Designing a nanobody against an SRPBCC domain-containing protein

The target is an SRPBCC domain-containing protein from Gammaproteobacteria: MPSLNKPTLLLFALLCLNPVSANARVLEQSAAGFVIEIAAEADQPVAASYQQFLRVGEWWDGQHSWFGNADNFYIEPRAGGCFCEVDGDQQVQHMRVVYVEPNKEIRMLGGLGPLQMMAVHGAMSWTFTSGQDGQTLILHRYAVSGYHKDGLDKLAAIVDQVQSAQVERLVHRLANTSLKQADQ

The starting nanobody, numbered sequentially like the target, is: EVQLVESGGGLVEAGGSLRLSCVASGLTSRNRPMAWFRQVPGQEREFVSHIGADGTYTYYADSVKGRFTISRDNAKNAMYLQMNELKPDDTAVYYCAAARRSWGAFPYAEQFSFWGQGTQVTVSS

A model of the two together, with the target as the first chain:
Amino acid sequence: MPSLNKPTLLLFALLCLNPVSANARVLEQSAAGFVIEIAAEADQPVAASYQQFLRVGEWWDGQHSWFGNADNFYIEPRAGGCFCEVDGDQQVQHMRVVYVEPNKEIRMLGGLGPLQMMAVHGAMSWTFTSGQDGQTLILHRYAVSGYHKDGLDKLAAIVDQVQSAQVERLVHRLANTSLKQADQ
Amino acid sequence: EVQLVESGGGLVEAGGSLRLSCVASGLTSRNRPMAWFRQVPGQEREFVSHIGADGTYTYYADSVKGRFTISRDNAKNAMYLQMNELKPDDTAVYYCAAARRSWGAFPYAEQFSFWGQGTQVTVSS
Repeated sequence: MPSLNKPTLLLFALLCLNPVSANARVLEQSAAGFVIEIAAEADQPVAASYQQFLRVGEWWDGQHSWFGNADNFYIEPRAGGCFCEVDGDQQVQHMRVVYVEPNKEIRMLGGLGPLQMMAVHGAMSWTFTSGQDGQTLILHRYAVSGYHKDGLDKLAAIVDQVQSAQVERLVHRLANTSLKQADQ
Repeated sequence: EVQLVESGGGLVEAGGSLRLSCVASGLTSRNRPMAWFRQVPGQEREFVSHIGADGTYTYYADSVKGRFTISRDNAKNAMYLQMNELKPDDTAVYYCAAARRSWGAFPYAEQFSFWGQGTQVTVSS
């Protein structure tokens, strides 16, 4: 950055802090299943973003839970670990962790939320890559396949919308904990 | 337990409008995803519309999209279905349904644990 000593640079930096969004799309859908993909930018380095992702109870929407409280959620970042929700004696495994590359990728299997009660298989990934400005590029992909007598294709838009909202909550959480909190 | 009571059904001419209401009561105060289903005698219940627990998500069957609007007022524990441009094919008993969990429900009857008694809607030509 050239040393121009102009306040215009500060105004530009403030404007760059405003946009927080995810780009979501249904990649495939049919009676046999669907694939969604959500891309977003988080205003934190990959290590911080990955650690915040793992603290799922701090950003997950508690309206999308079995027991009504996001604080009940946890992720065990190891192969065979749990993406789970526990409230007293009640518990649910939402997904099973099957692959972990710290700060880069985590993969999980299962039917998330209401998909759990259905005859489906799900494969989910979260990838975290460093952008040119030191931010995190998050890619969230969820593929679901199986059977329902009325077809699975109508679920694609619903799952896409719900998962996009969750990704946006993660990104918003990261923006609120960044060094840019001084703007508050 | 959650108890659901529908109201607002009746006889209406084709092209007309009707507004259904569903009031929930029960032992738990948690908001729940809710839906409207309808049934013609001799047929399975058909999904009509679904609304998420906080009202920010809605979904409609293709047969009613653009004509029906689902809404809710969580302060009153109520859900509504505004039905416009009614057709004779909309004639059915309309059921209010609620999910057991706060997490979203899909447009399938087995996703809903609580059901009202139904209200008749009859659309004449």

All structures and binding outcomes here come from computation, and none has been measured.

The first variant is G104K, in the nanobody's CDR3, where the glycine only grazes the target's H64 and P114. The modelled interface deteriorates sharply, and the calculation cannot place the nanobody on the target with confidence. There are therefore no new contacts to interpret, but a long, charged side chain may simply not fit where glycine sat. The starting design remains the reference, the design that each variant builds on and is compared with.

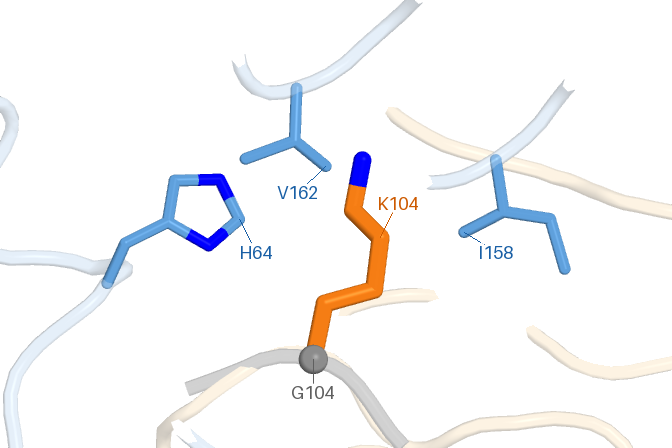
G104K beside the target's H64, I158 and V162, with the old residue in gray, the new one in orange and target residues in blue. Throughout, dashed lines are the polar contacts of just the one model drawn; the description keeps to bonds found in a majority of the models.

R30L replaces a CDR1 arginine that has no lasting contact with the target. Predicted binding is essentially unchanged. The leucine makes no lasting contact either, which probably explains why trading a charge for a hydrophobic group matters so little. The mutation is not kept.

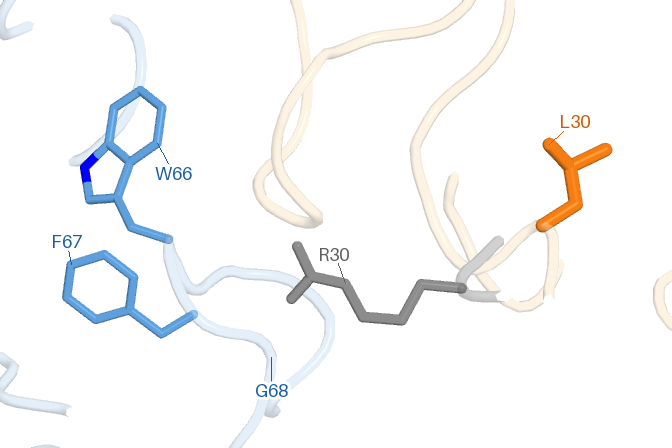
R30L with the target's W66, F67 and G68.

Y57F/F106Y removes a hydroxyl in CDR2 and adds one in CDR3. The binder's Y57 rests against the target's Q161, while its F106 sits among the hydrophobic target residues P114, L115, M118, L155, I158 and V159. This variant is predicted to bind more tightly and becomes the reference.

F57 keeps the contact with Q161 and also reaches H64, I158 and V162, whereas Y106 has no persistent contact. A ring without a hydroxyl may settle more easily against the nonpolar side chains of the target's helix. Since the mutations arrive together, however, this variant cannot show what each contributes.

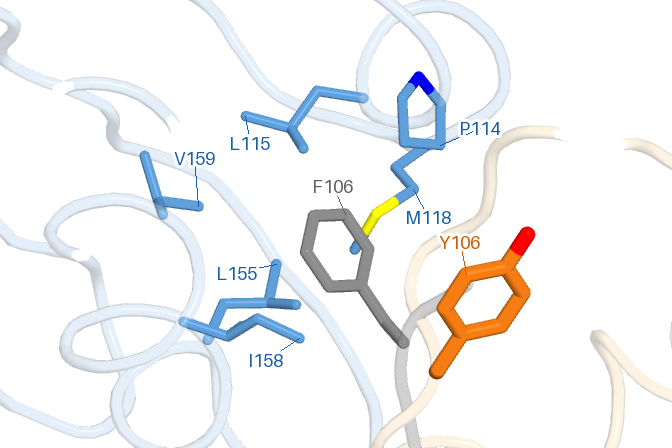
F106Y with the target's P114, L115, M118, L155, I158 and V159.

A99G removes the methyl group of a CDR3 alanine that does not engage the target. The calculation neither favors nor disfavors it. The glycine also stays out of contact, and although the binder's D54 now lies near the target's similarly charged D61, this has no evident net cost. The reference keeps A99.

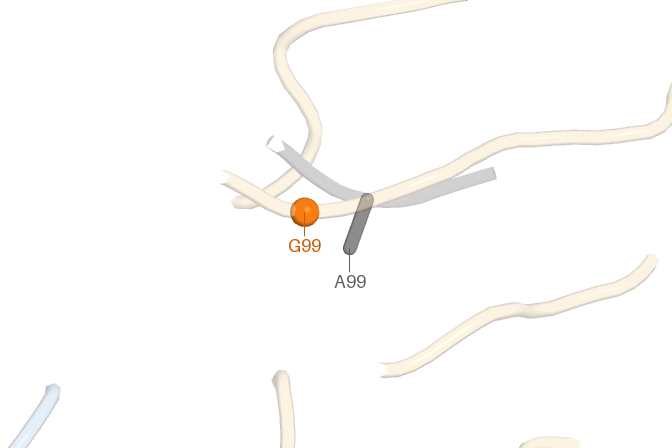
A99G, with no target residue near enough to be drawn.

S102L changes a CDR3 serine that, in the reference, brushes Q63, S65 and W66 in a target loop. The modelled interface improves, and L102 is carried forward. The leucine touches Q63, S65 and G68 only lightly, so the contacts offer little explanation. Its larger side chain may cover the loop's surface better.

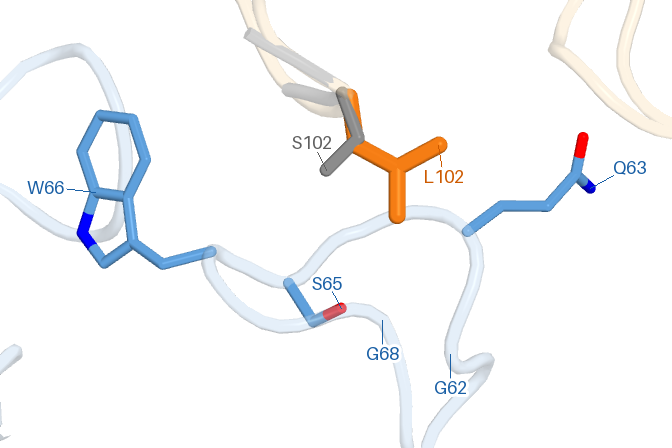
S102L with the target's G62, Q63, S65, W66 and G68.

G52S adds a small side chain in CDR2, where the glycine makes slight contact with the target's Q63. The variant is expected to be a stronger binder and takes over as the reference. Serine's contact with Q63 is just as slight, and hydrogen bonds from the binder's D54 and T56 to Q63 are lost, so the contacts do not account for the gain. One possibility is that serine, being less flexible than glycine, steadies CDR2.

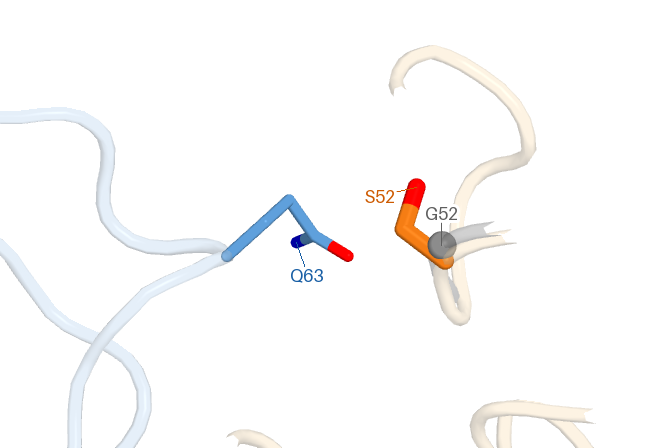
G52S with the target's Q63.

N31R/A105L pairs a mutation in CDR1 with one in CDR3. N31 has no stable contact, and A105 skims the target's P114, M118 and L155. The pair is strongly disfavored by the calculation and is dropped. R31 finds no partner, while L105 presses against P114, L115, M118 and L155. Elsewhere, the binder's R101 loses its packing on the target's W66. The extra bulk could be displacing CDR3, but either mutation might be responsible.

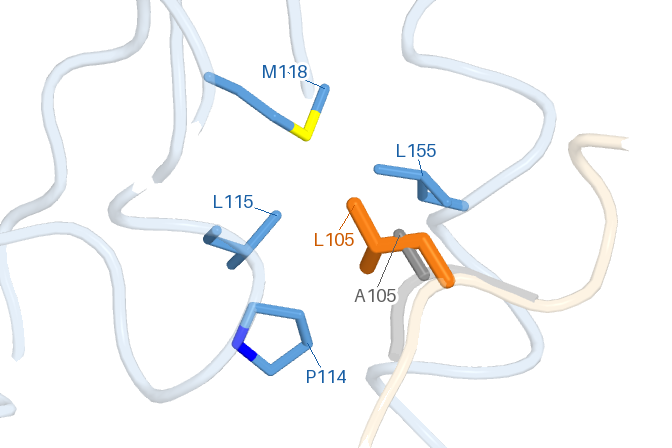
A105L with the target's P114, L115, M118 and L155.

A105L/Q111E enlarges the same lightly touching alanine and puts a negative charge on a CDR3 glutamine that has no regular target contact. This variant is predicted to bind more weakly, so the reference stands. L105 meets the same hydrophobic patch, and E111 stays off the target. Meanwhile the binder's F57 loses contact with I158, and its P107 with K154, which suggests a shift in how the nanobody sits on that helix.

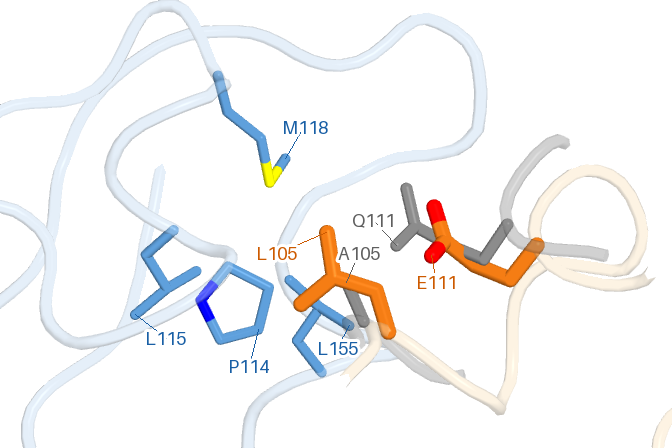
The A105L/Q111E variant, with the target's P114, L115, M118 and L155.

A105L alone tests the replacement of that alanine, at the edge of the target's P114, M118 and L155, with nothing else changed. The modelled interface deteriorates, and A105 stays. Leucine again lies against P114, L115, M118 and L155, so a seemingly good hydrophobic match is enough by itself to lower predicted binding. Perhaps the loop must adjust to make room for it. The leucine could explain the loss with Q111E, while the steeper loss with N31R hints at an additional cost from the arginine.

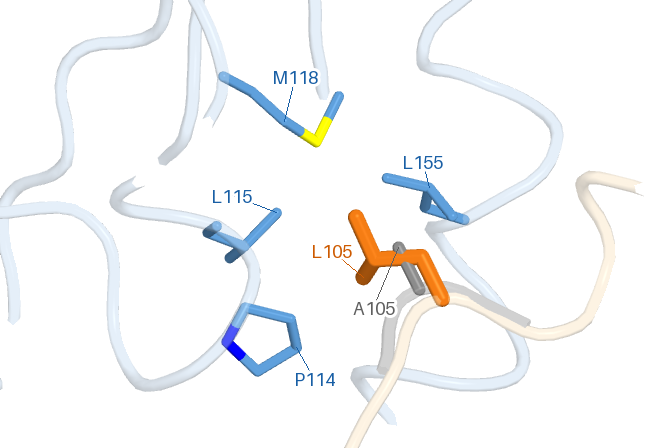
A105L on its own, with the target's P114, L115, M118 and L155.

F57Y restores the hydroxyl to the CDR2 ring that lies against the target's H64, I158, Q161 and V162. The result is expected to be a weaker binder, and F57 is retained. Tyrosine hydrogen-bonds to D61 and packs against D61, H64 and A165, leaving I158, Q161 and V162 behind. The binder's D54 and T56 regain their hydrogen bonds to Q63, and its E44 forms a salt bridge with K149.

These polar gains apparently do not make up for the lost packing on the helix. The comparison also supports Y57F as a contributor to the earlier improvement, while the effect of F106Y alone remains unknown.

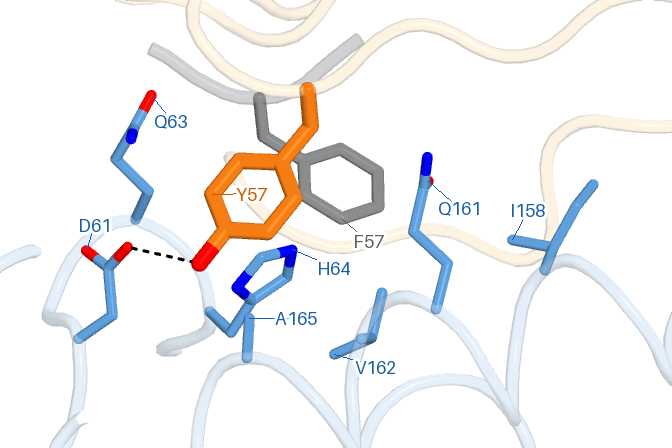
F57Y with the target's D61, Q63, H64, I158, Q161, V162 and A165.

A105L/P107I alters both the alanine that skims P114, M118 and L155 and a CDR3 proline that nestles against the target's K154, L155 and I158. The calculation disfavors this variant heavily, and it is discarded. L105 contacts P114, L115 and L155, while I107 retains only L155. The loss exceeds that of A105L alone, suggesting that the proline matters, at least in this background. Its ring may both fit the helix and hold the loop in shape.

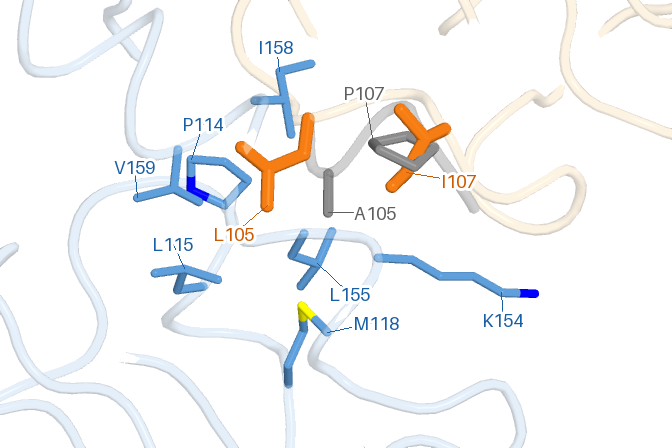
A105L/P107I with the target's P114, L115, M118, K154, L155, I158 and V159.

L102A shortens the CDR3 leucine, which in the current reference packs against the target's Q63. The variant is predicted to bind much more weakly and is set aside. Alanine makes only glancing contact with Q63 and S65. The E44 salt bridge to K149 appears, as does packing between the binder's Y106 and the target's I158, but neither compensates. A methyl group is probably too short to do the leucine's job.

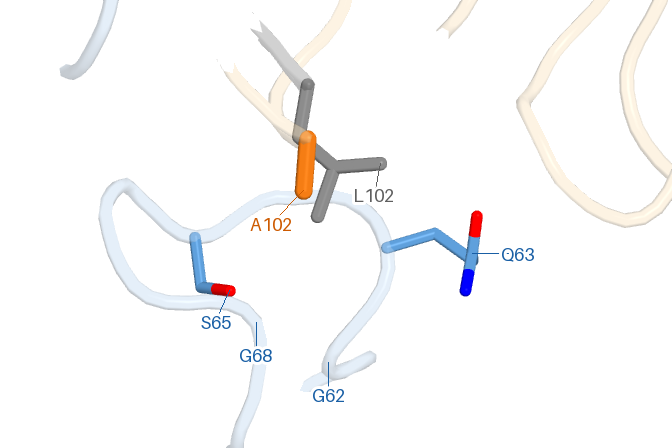
L102A with the target's G62, Q63, S65 and G68.

F57S swaps the ring that spans the target's H64, I158, Q161 and V162 for a small polar group. The modelled interface deteriorates badly, so the reference is unchanged. Serine hydrogen-bonds to Q161, and the binder's D54 gains a hydrogen bond to Q63, but the ring's packing is gone. As with tyrosine, hydrogen bonds seem a poor exchange for nonpolar contact here.

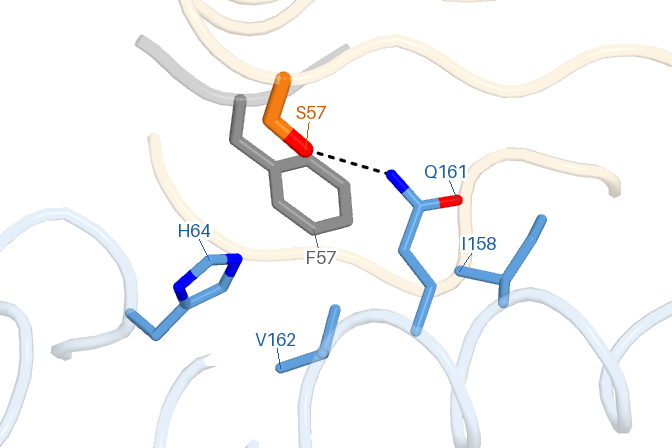
F57S with the target's H64, I158, Q161 and V162.

S52D places a carboxylate in CDR2, where serine lightly touches the target's Q63. This variant is expected to be a far weaker binder and is not adopted. Aspartate makes no lasting contact, and the binder's F57 moves from I158 and V162 toward A165. The E44 salt bridge to K149 forms, and the binder's E110 no longer sits near the target's like-charged D150, yet neither offsets the loss. An unpaired charge at position 52 may disturb CDR2 enough to unseat the phenylalanine.

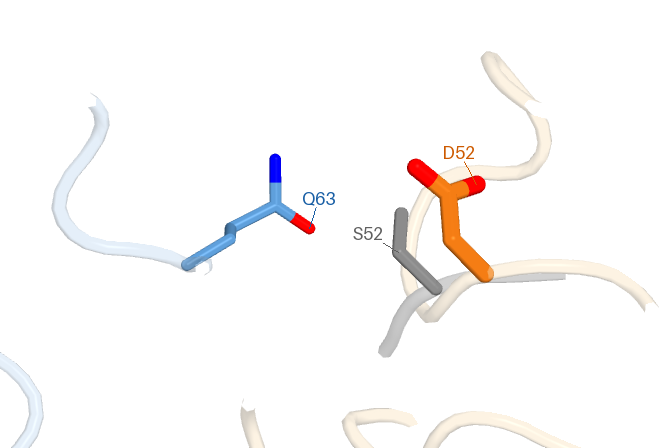
S52D with the target's Q63.

L102V replaces the leucine resting on the target's Q63 with a shorter, branched hydrophobic residue. It is strongly disfavored by the calculation, and L102 remains. Valine merely brushes Q63, S65, W66 and G68, and the E44 salt bridge to K149 appears again. Serine, alanine and valine all fall short of leucine, which suggests that this position needs reach and that hydrophobicity alone is not enough.

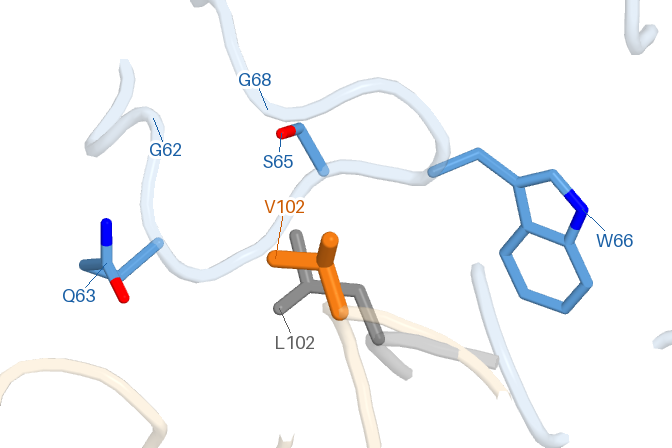
L102V with the target's G62, Q63, S65, W66 and G68.

F57I/T58L changes neighbors in CDR2: the ring lying on the target's H64, I158, Q161 and V162, and a threonine whose backbone hydrogen-bonds to Q161. The pair is predicted to bind far more weakly and is not carried forward. L58 preserves the backbone bond, but I57 touches only Q161. The binder's D54 moves near the like-charged D61, while its W103 gains contact with F73 and its Y106 with P114. Losing the broad, flat ring is a plausible cause, although a cost from T58L cannot be excluded.

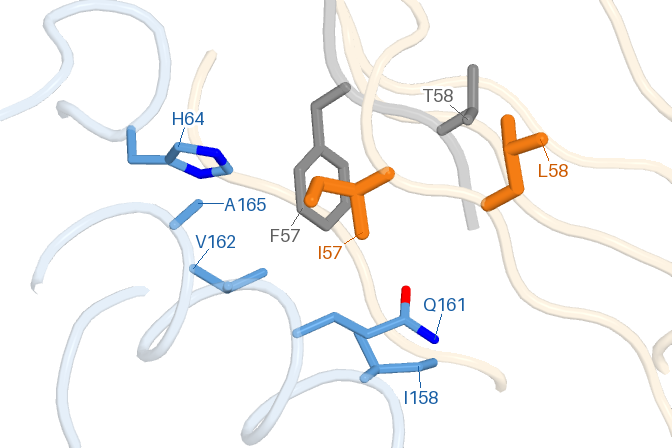
F57I/T58L with the target's H64, I158, Q161, V162 and A165.

The best design overall carries G52S/Y57F/S102L/F106Y. It has a confidently modelled interface and is predicted to bind much more tightly than the starting nanobody.

Its sequence is: EVQLVESGGGLVEAGGSLRLSCVASGLTSRNRPMAWFRQVPGQEREFVSHISADGTFTYYADSVKGRFTISRDNAKNAMYLQMNELKPDDTAVYYCAAARRLWGAYPYAEQFSFWGQGTQVTVSS

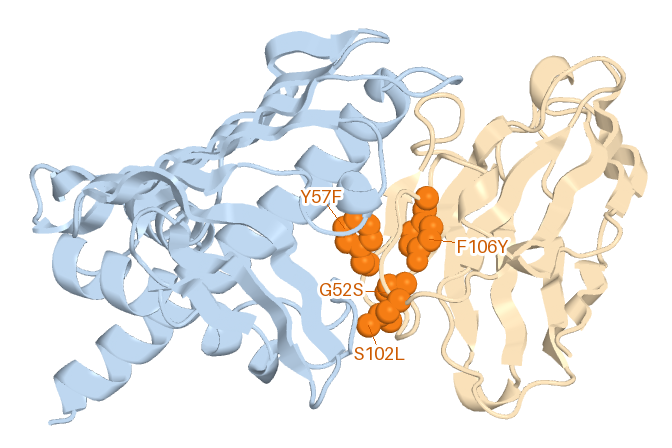
The final complex, with the target in pale blue, the binder in pale orange and the side chains that differ from the start as orange spheres.

Against this target, the predictions favor a binder that packs on both the loop around H64 and the helix around I158. In CDR2, that means phenylalanine at position 57, spanning the target's H64, I158, Q161 and V162, with T58 and Y59 alongside on the helix. In CDR3, it means leucine at 102 to reach Q63, and probably proline at 107 against K154, L155 and I158.

Other contacts in the final model were never tested by mutation. The binder's W103 sits among the target's W60, H64, S65, W66, H94, L112, G113 and P114, and its R101 lies on W66. Its Y108 packs on M118, H148, D150, K154 and L155 and hydrogen-bonds to the G151 backbone, while its E110 hydrogen-bonds to H148.

The calculations also favor small residues at the binder's positions 52 (serine), 104 (glycine) and 105 (alanine). They disfavor aspartate at 52, lysine at 104, leucine at 105, shorter side chains at 102, and tyrosine or serine at 57. Extra hydrogen bonds or a salt bridge do not rescue predicted binding in variants that give up the packing at 57 or 102.